# Single substitutions in a nanobody against a phage gp6-like head-tail connector protein

The starting design is a 123-residue nanobody (VHH) modelled against a largely helical surface of a phage gp6-like head-tail connector protein from Eubacteriales.

Target sequence: MLEEVKEVLKITWDDEDVMLQRMIDQAKAYLQDLAGIELDFETASLEKGLLLDRCRYVYNNATEYFEENFQREILRMQLKAAANEKKEAMEND

Starting design: QVQLQESGGGLVQAGGSLRLSCTTSGFISSINALSWFRQAPGEEREFVGAILAKNGYTDYADSVKGRFTISRDNAKNTFYLQMNSLKTEDTAVYYCAALVPLSSGSRRYELYWGQGTQVTVSS

In silico complex, binder last:
Amino acid sequence: MLEEVKEVLKITWDDEDVMLQRMIDQAKAYLQDLAGIELDFETASLEKGLLLDRCRYVYNNATEYFEENFQREILRMQLKAAANEKKEAMEND
Amino acid sequence: QVQLQESGGGLVQAGGSLRLSCTTSGFISSINALSWFRQAPGEEREFVGAILAKNGYTDYADSVKGRFTISRDNAKNTFYLQMNSLKTEDTAVYYCAALVPLSSGSRRYELYWGQGTQVTVSS
């Protein structure tokens, strides 16, 4: 994930790696809070795309625009998560 | 809480049209989005489309784009799924659902579901 974020941000230096990894961890926590479940960010999917875009917005101090600019993708993530959580609850009963 | 009731399901020939309705009640001011899902026998529930409450933006599954349209009548607390050019693979139980925050100010959400309405598309 760190190398993918550095590629999107066009960062070729290593001296920000600790800060970037903290930023990635916080972006994952933010998106999982929005979805209400643990997410898989390692596949080329909706969730991975949102993670990369969230990191870009955090890095560029633009977080106040993120939810508005990605409302469609966030909606699809939230609906998918909520539908799957209901199914899992029914199966474990 | 939020309650939803679907209506308008039935039997229709392929190529035909049908309009589903979903009436909402309860804490409807808390609804973030309204959506349609469908489930064929032996399949998982599949996203069909959704409308955001705050601005009316719609999103659709690729399998129904250009054939299905979601609309709202806020005066009646009802939203609709207009289904055109129906195919036999559209045969399913259709559910409306409301995406609602778990609590005021929460960024976590849950879905409230209707009981479903059967749509059967015959060849």

Numbering is sequential along each chain and follows no antibody scheme. Residues belong to the nanobody unless identified as the target's.

The nanobody lies along the helical stretch from target Q71 to K87. CDR2 covers one end, where L52, N55 and Y57 meet target Q71 and D59 forms salt bridges with target R72 and R76. In the middle, S35, F37, F47 and L99 surround target L79, and farther along L111 and W113 rest on target A83. CDR3 also reaches a second patch around target D33, L34 and G36.

All structures and binding outcomes here are computed, not measured. Each substitution is made in the working design, the best-ranked sequence up to that point.

## 1. R108Q

R108, in CDR3, lies against target D33 and the loop residue G36. Replacing it with glutamine leaves predicted affinity about unchanged. Q108 keeps the contact with target G36 but not D33, suggesting that the arginine's charge and extra reach contribute little in the starting design. The substitution is not carried forward.

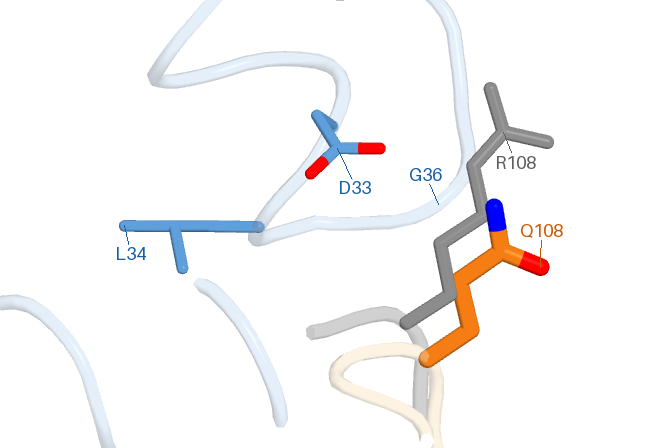
R108Q beside target D33, L34 and G36, with the old side chain in gray, the new one in orange and target residues in blue. Only one of the repeated predictions is pictured each time, with dashes for its possible hydrogen bonds; a bond that most other predictions lack is treated as absent in the text.

## 2. R108Y

The same arginine, touching target D33 and G36, now becomes tyrosine. Predicted affinity stays near that of the working design. Y108 contacts only target G36, while F37 loses target A83 and R107 loses target Y30. In this background the position appears to tolerate quite different side chains without benefiting from them. R108 stays.

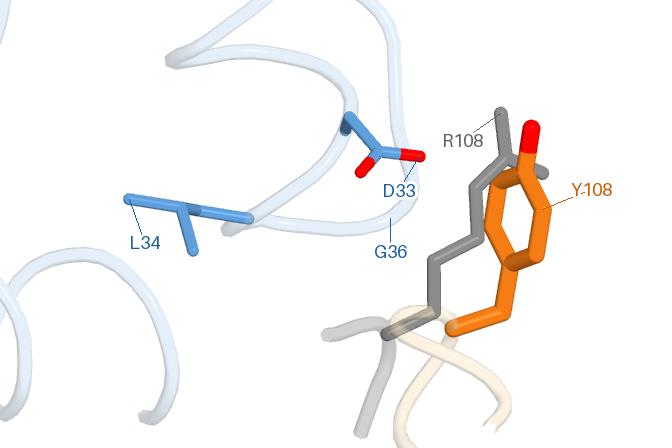
R108Y with target D33, L34 and G36.

## 3. L99V

L99, in CDR3, belongs to the group around target L79. Shortening it to valine is predicted to weaken binding. The variant cannot be placed reliably on the target, so its contacts are unknown. Valine is also hydrophobic, but it may lack the reach to fill the space that leucine occupies. L99 is kept.

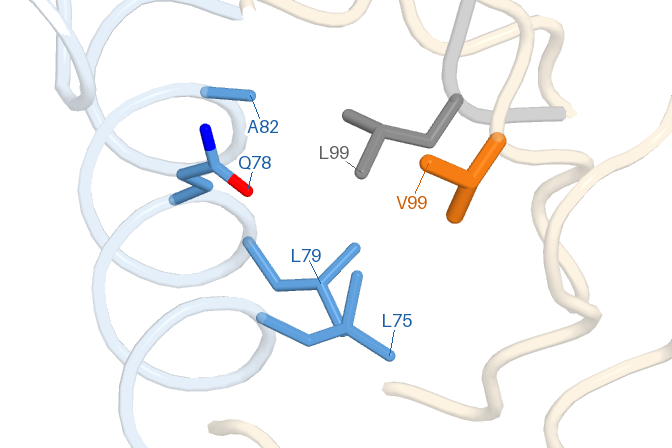
L99V with target L75, Q78, L79 and A82.

## 4. Y109L

Y109, in CDR3, rests against target Q78 and is replaced by leucine. According to the prediction, this variant binds better than the working design. L109 still meets target Q78, while R107 loses target Y30 and L34 and W113 loses target A83. These contacts do not explain the gain, although a smaller side chain may let CDR3 settle more easily. Y109L enters the working design.

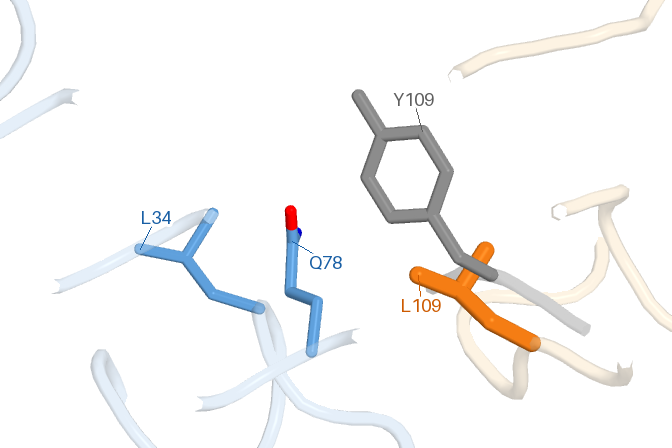
Y109L with target L34 and Q78.

## 5. A33R

A33, in CDR1, only grazes target L75. The model suggests that an arginine here leaves affinity far lower than before. No dependable binding pose emerges. A plausible reading is that alanine sits in a confined space, where a long, charged side chain would crowd a hydrophobic part of the target helix. A33 is retained.

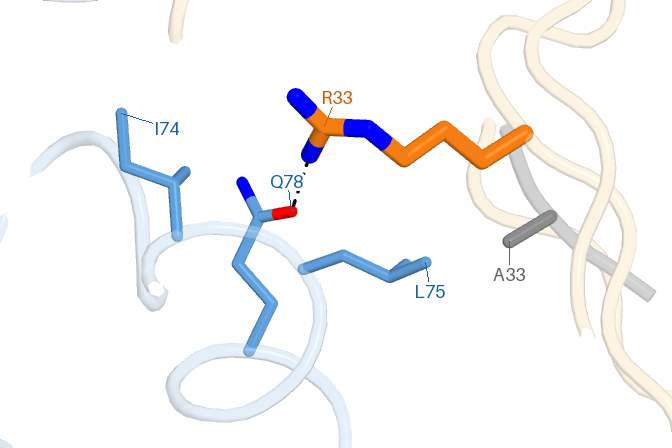
A33R with target I74, L75 and Q78.

## 6. D59G

D59, in CDR2, lies against target R72 and pairs with the charges of target R72 and R76. D59G yields a nanobody predicted to grip the target less firmly. Glycine makes no consistent contact, and the neighbouring Y60 loses a backbone hydrogen bond to target R76. Contacts gained by E44 with target K87 and by W113 with target K86 do not compensate. The carboxylate probably anchors CDR2 to this basic patch, and D59 stays.

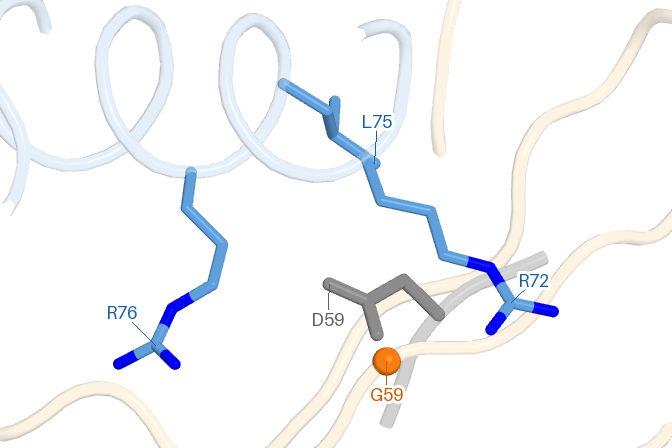
D59G with target R72, L75 and R76.

## 7. R107H

R107, in CDR3, touches target D33 and forms a salt bridge with it. Changing it to histidine does little to predicted affinity. H107 remains against target D33 and makes a hydrogen bond in place of the salt bridge, so a polar contact seems to serve about as well as a charge pair. The working design keeps R107.

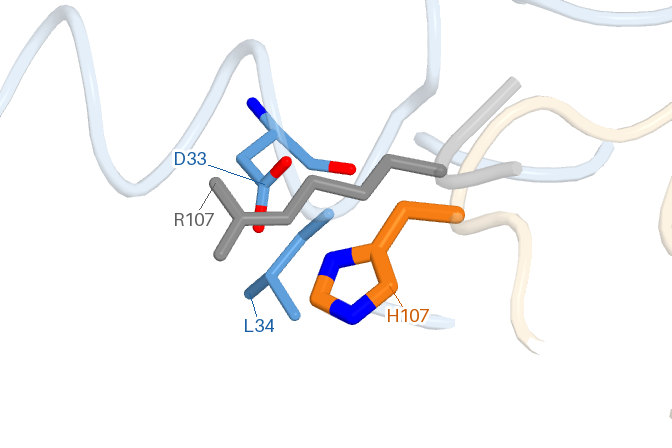
R107H with target D33 and L34.

## 8. Y57F

Y57, in CDR2, lies across target Q71 and R72 in the working design, and Y57F removes only its hydroxyl. Predicted affinity improves. F57 touches the same target residues, so the contacts alone do not account for the change. One possibility is that the ring does the useful packing against the aliphatic parts of these side chains, while the hydroxyl is costly to remove from water. Y57F is carried forward with Y109L.

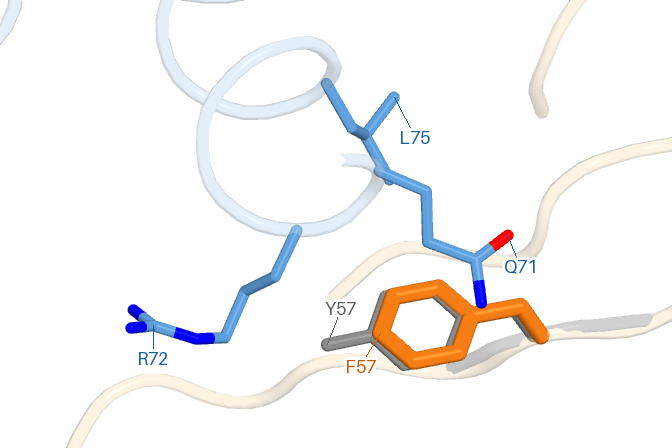
Y57F with target Q71, R72 and L75.

## 9. L99W

L99, still in contact with target L79, is enlarged to tryptophan. Binding is predicted to become much weaker. The model finds no convincing placement for the variant. Since the smaller valine is also unfavorable, this site seems to require a particular fit, and the indole is probably too bulky for it. L99 remains.

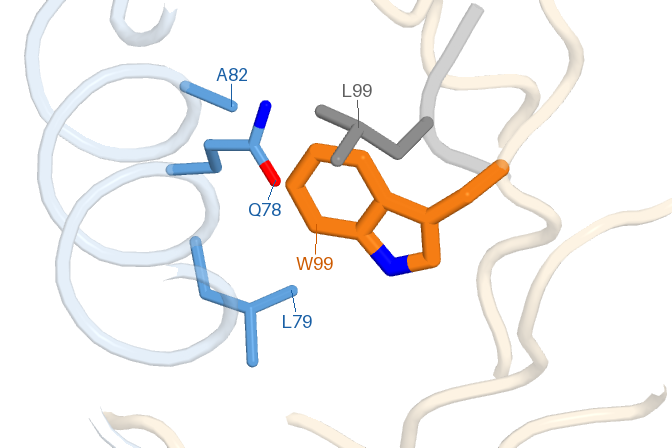
L99W with target Q78, L79 and A82.

## 10. L111W

L111, in CDR3, sits on target A82 and A83 and is replaced by tryptophan. The variant is predicted to bind better than the working design. W111 covers target Q78, L79 and A82 and forms a hydrogen bond to the backbone of target Q78.

The nanobody also shifts on the target. F37 gains contacts with target L79 and A82, and R45 comes near the like charge of target K86. Meanwhile S35 draws away from target L79, F47 from target R76, and D59 no longer packs against target R72. The indole offers both a broad nonpolar face and an NH donor, which together plausibly outweigh these costs. L111W joins Y57F/Y109L in the working design.

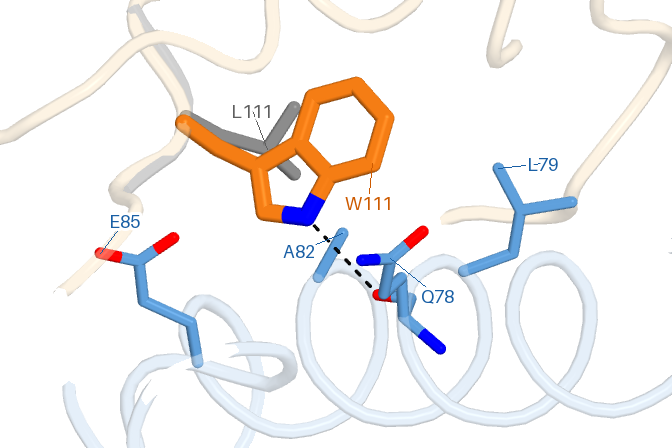
L111W with target Q78, L79, A82 and E85, the old binder laid onto the new pose.

## 11. W111H

W111, which spans target Q78, L79 and A82 and bonds to the target backbone, now becomes histidine. The model suggests that this leaves affinity much lower, and it gives no trustworthy pose. Histidine can also donate a hydrogen bond, but its ring is smaller and more polar. With leucine also ranking below tryptophan, a large nonpolar surface appears to matter here. W111 is kept.

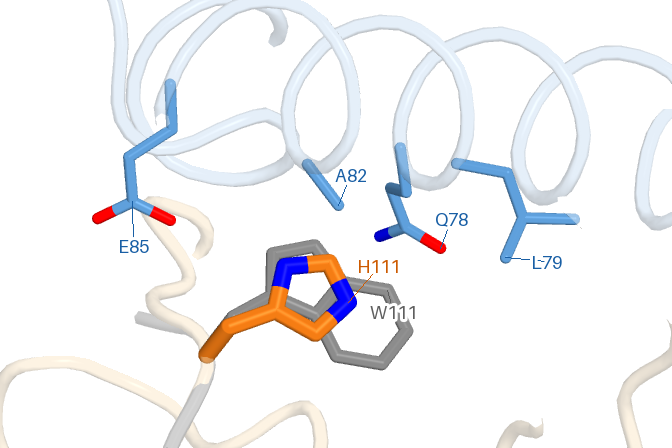
W111H with target Q78, L79, A82 and E85, the variant laid onto the earlier design's pose.

## 12. F57D

In the working design, F57 contacts target Q71, R72 and L75. F57D yields a nanobody expected to hold the target far less firmly. Its position on the target is unresolved. Although aspartate could in principle pair with target R72, it removes the ring's packing surface and would put a charge near target L75, which probably costs more. F57 stays.

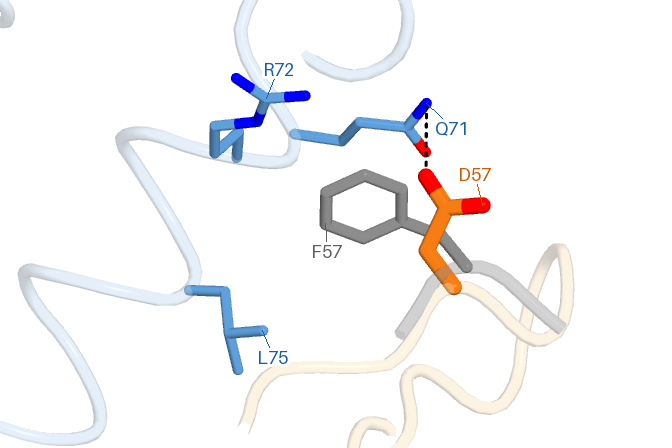
F57D with target Q71, R72 and L75.

## 13. R108S

R108 touches target D33 and G36 and, in the present working design, also forms a hydrogen bond to the backbone of target G36. Substituting serine lowers predicted affinity. S108 makes a hydrogen bond to target D33 but no longer reaches the loop. The backbone bond, absent from the starting design where glutamine and tyrosine are tolerated, may make arginine more valuable in this background. R108 is retained.

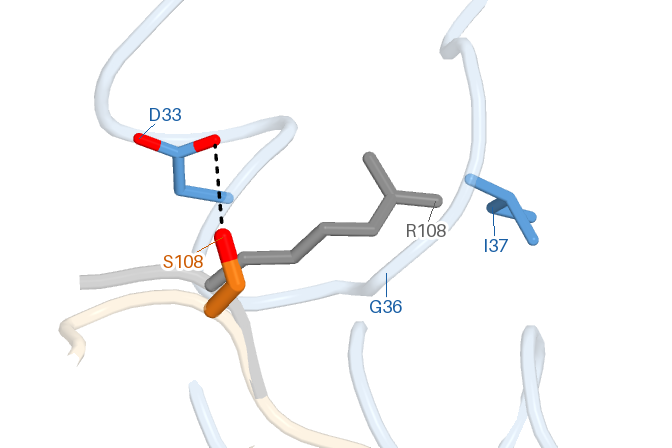
R108S with target D33, G36 and I37.

## 14. L52R

L52, in CDR2, lies against target Q71 and L75 and is changed to arginine. Computed affinity holds at about the level of the working design. R52 keeps target L75 and trades the contact with target Q71 for a hydrogen bond to target Q78. K65 also moves out of range of the like-charged target R76. Arginine's aliphatic stem may stand in for leucine while its tip finds a polar partner. L52R is not adopted.

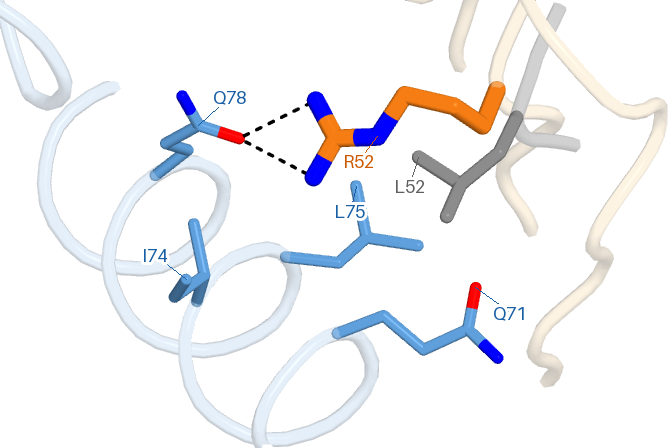
L52R with target Q71, I74, L75 and Q78.

## 15. F57W

F57, set against target Q71, R72 and L75, is exchanged for tryptophan. The predicted effect is that binding weakens. W57 only brushes target R72, and Y60 loses its backbone hydrogen bond to target R76. The larger ring apparently cannot occupy the same space and disturbs its neighbours. Phenylalanine, which also ranks above tyrosine and aspartate here, is kept.

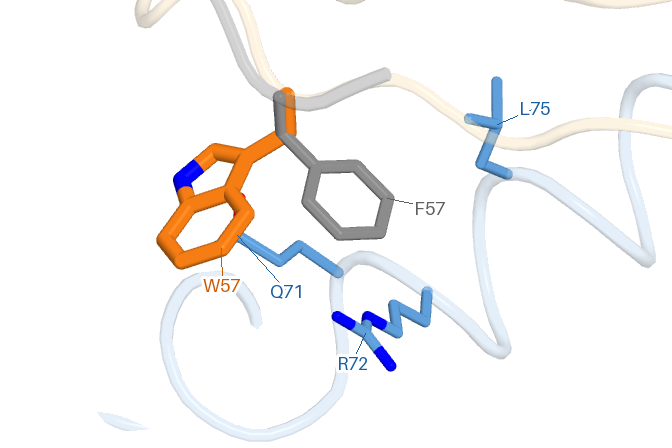
F57W with target Q71, R72 and L75.

## 16. R108F

R108, with its contacts to target D33 and G36 and its bond to the target backbone, becomes phenylalanine. According to the prediction, the variant binds far worse than the working design. F108 makes only a glancing contact with target D33. Like serine, it loses target G36, and it cannot form a side-chain hydrogen bond in return. The contrast with the tolerated R108Y may reflect the changed background and pose, so it cannot be assigned to the hydroxyl. R108 stays.

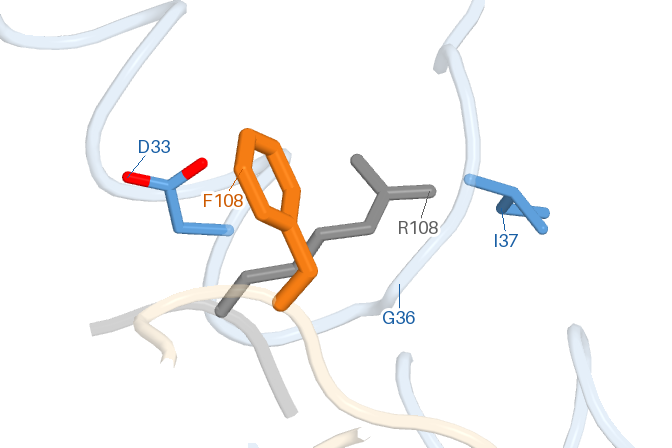
R108F with target D33, G36 and I37.

## 17. L99I

L99, which now rests against target Q78, is replaced by its isomer isoleucine. The model puts affinity far lower than before and offers no reliable pose. Because size and hydrophobicity hardly change, shape is the probable cause. Isoleucine, like valine, branches next to the backbone and may distort the base of CDR3. L99 is retained.

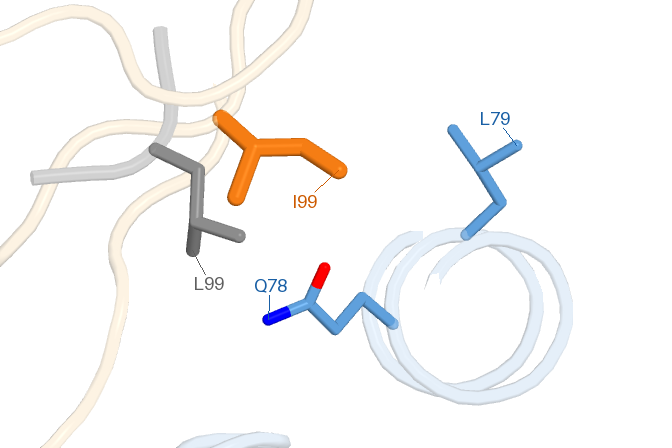
L99I with target Q78 and L79.

## 18. S35T

S35, in CDR1, is only marginally in contact with target L79, and threonine adds a methyl group to it. S35T yields a nanobody predicted to grip the target much less firmly. T35 does pack against target L79, but A50 loses that same residue and F57 loses target L75. K65 also leaves the vicinity of target R76. The extra methyl may act as a wedge, making its own contact at the expense of the surrounding fit. S35 remains.

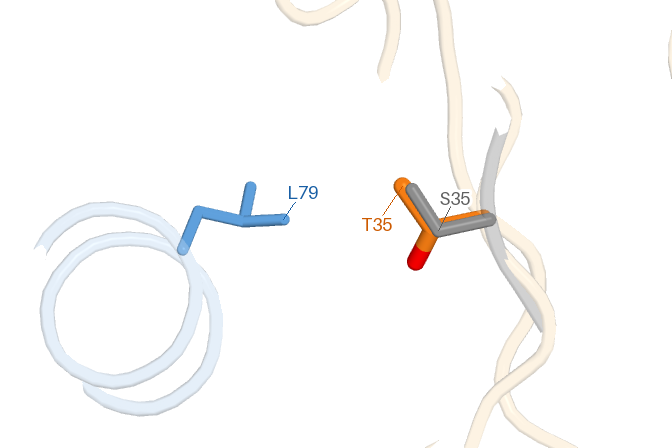
S35T with target L79.

## 19. R107N

R107 now touches target D33 without a salt bridge. Changing it to asparagine keeps predicted affinity about the same. N107 preserves that contact, and W113 gains one with target K86. As with histidine, the result suggests that this position needs neither arginine's length nor its charge. The working design is unchanged.

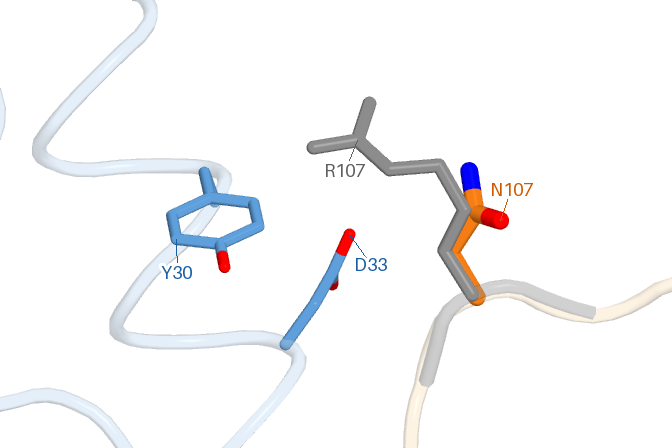
R107N with target Y30 and D33.

## The final design and what the target favors

The best design overall is Y57F/Y109L/L111W. It is predicted to bind far better than the starting design, and its interface is modelled with moderate confidence.

Final sequence: QVQLQESGGGLVQAGGSLRLSCTTSGFISSINALSWFRQAPGEEREFVGAILAKNGFTDYADSVKGRFTISRDNAKNTFYLQMNSLKTEDTAVYYCAALVPLSSGSRRLEWYWGQGTQVTVSS

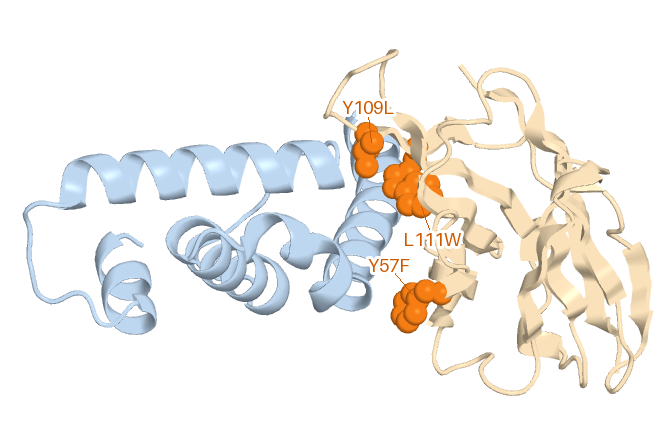
The final complex, with the target in pale blue, the nanobody in pale orange and the side chains that differ from the start as orange spheres.

The predictions favor closely fitted nonpolar packing along target L75, Q78, L79 and A82. Tryptophan is preferred at nanobody position 111, where it combines a broad surface with a hydrogen bond to the target backbone. Phenylalanine is preferred at 57, and leucine at both 99 and 109. In the final model, L109 lies against target L34 and shares a backbone hydrogen bond with target D33. F37, F47 and A50 complete the packing around target L79, although no substitution tests them.

Among the polar contacts, the predictions favor aspartate at 59, opposite target R76, and in the final pose arginine at 108, reaching the backbone of target G36. Other positions are more permissive: 107 accepts histidine or asparagine, and 52 accepts arginine.

The predictions argue against added bulk at 33 and 35, where alanine and serine appear to leave room for the target helix. They also disfavor a β-branched or much larger residue at 99, an acidic residue or larger ring at 57, and a small polar ring at 111. At these closely packed positions, the target appears to reward the shape of a side chain more than size or hydrophobicity alone.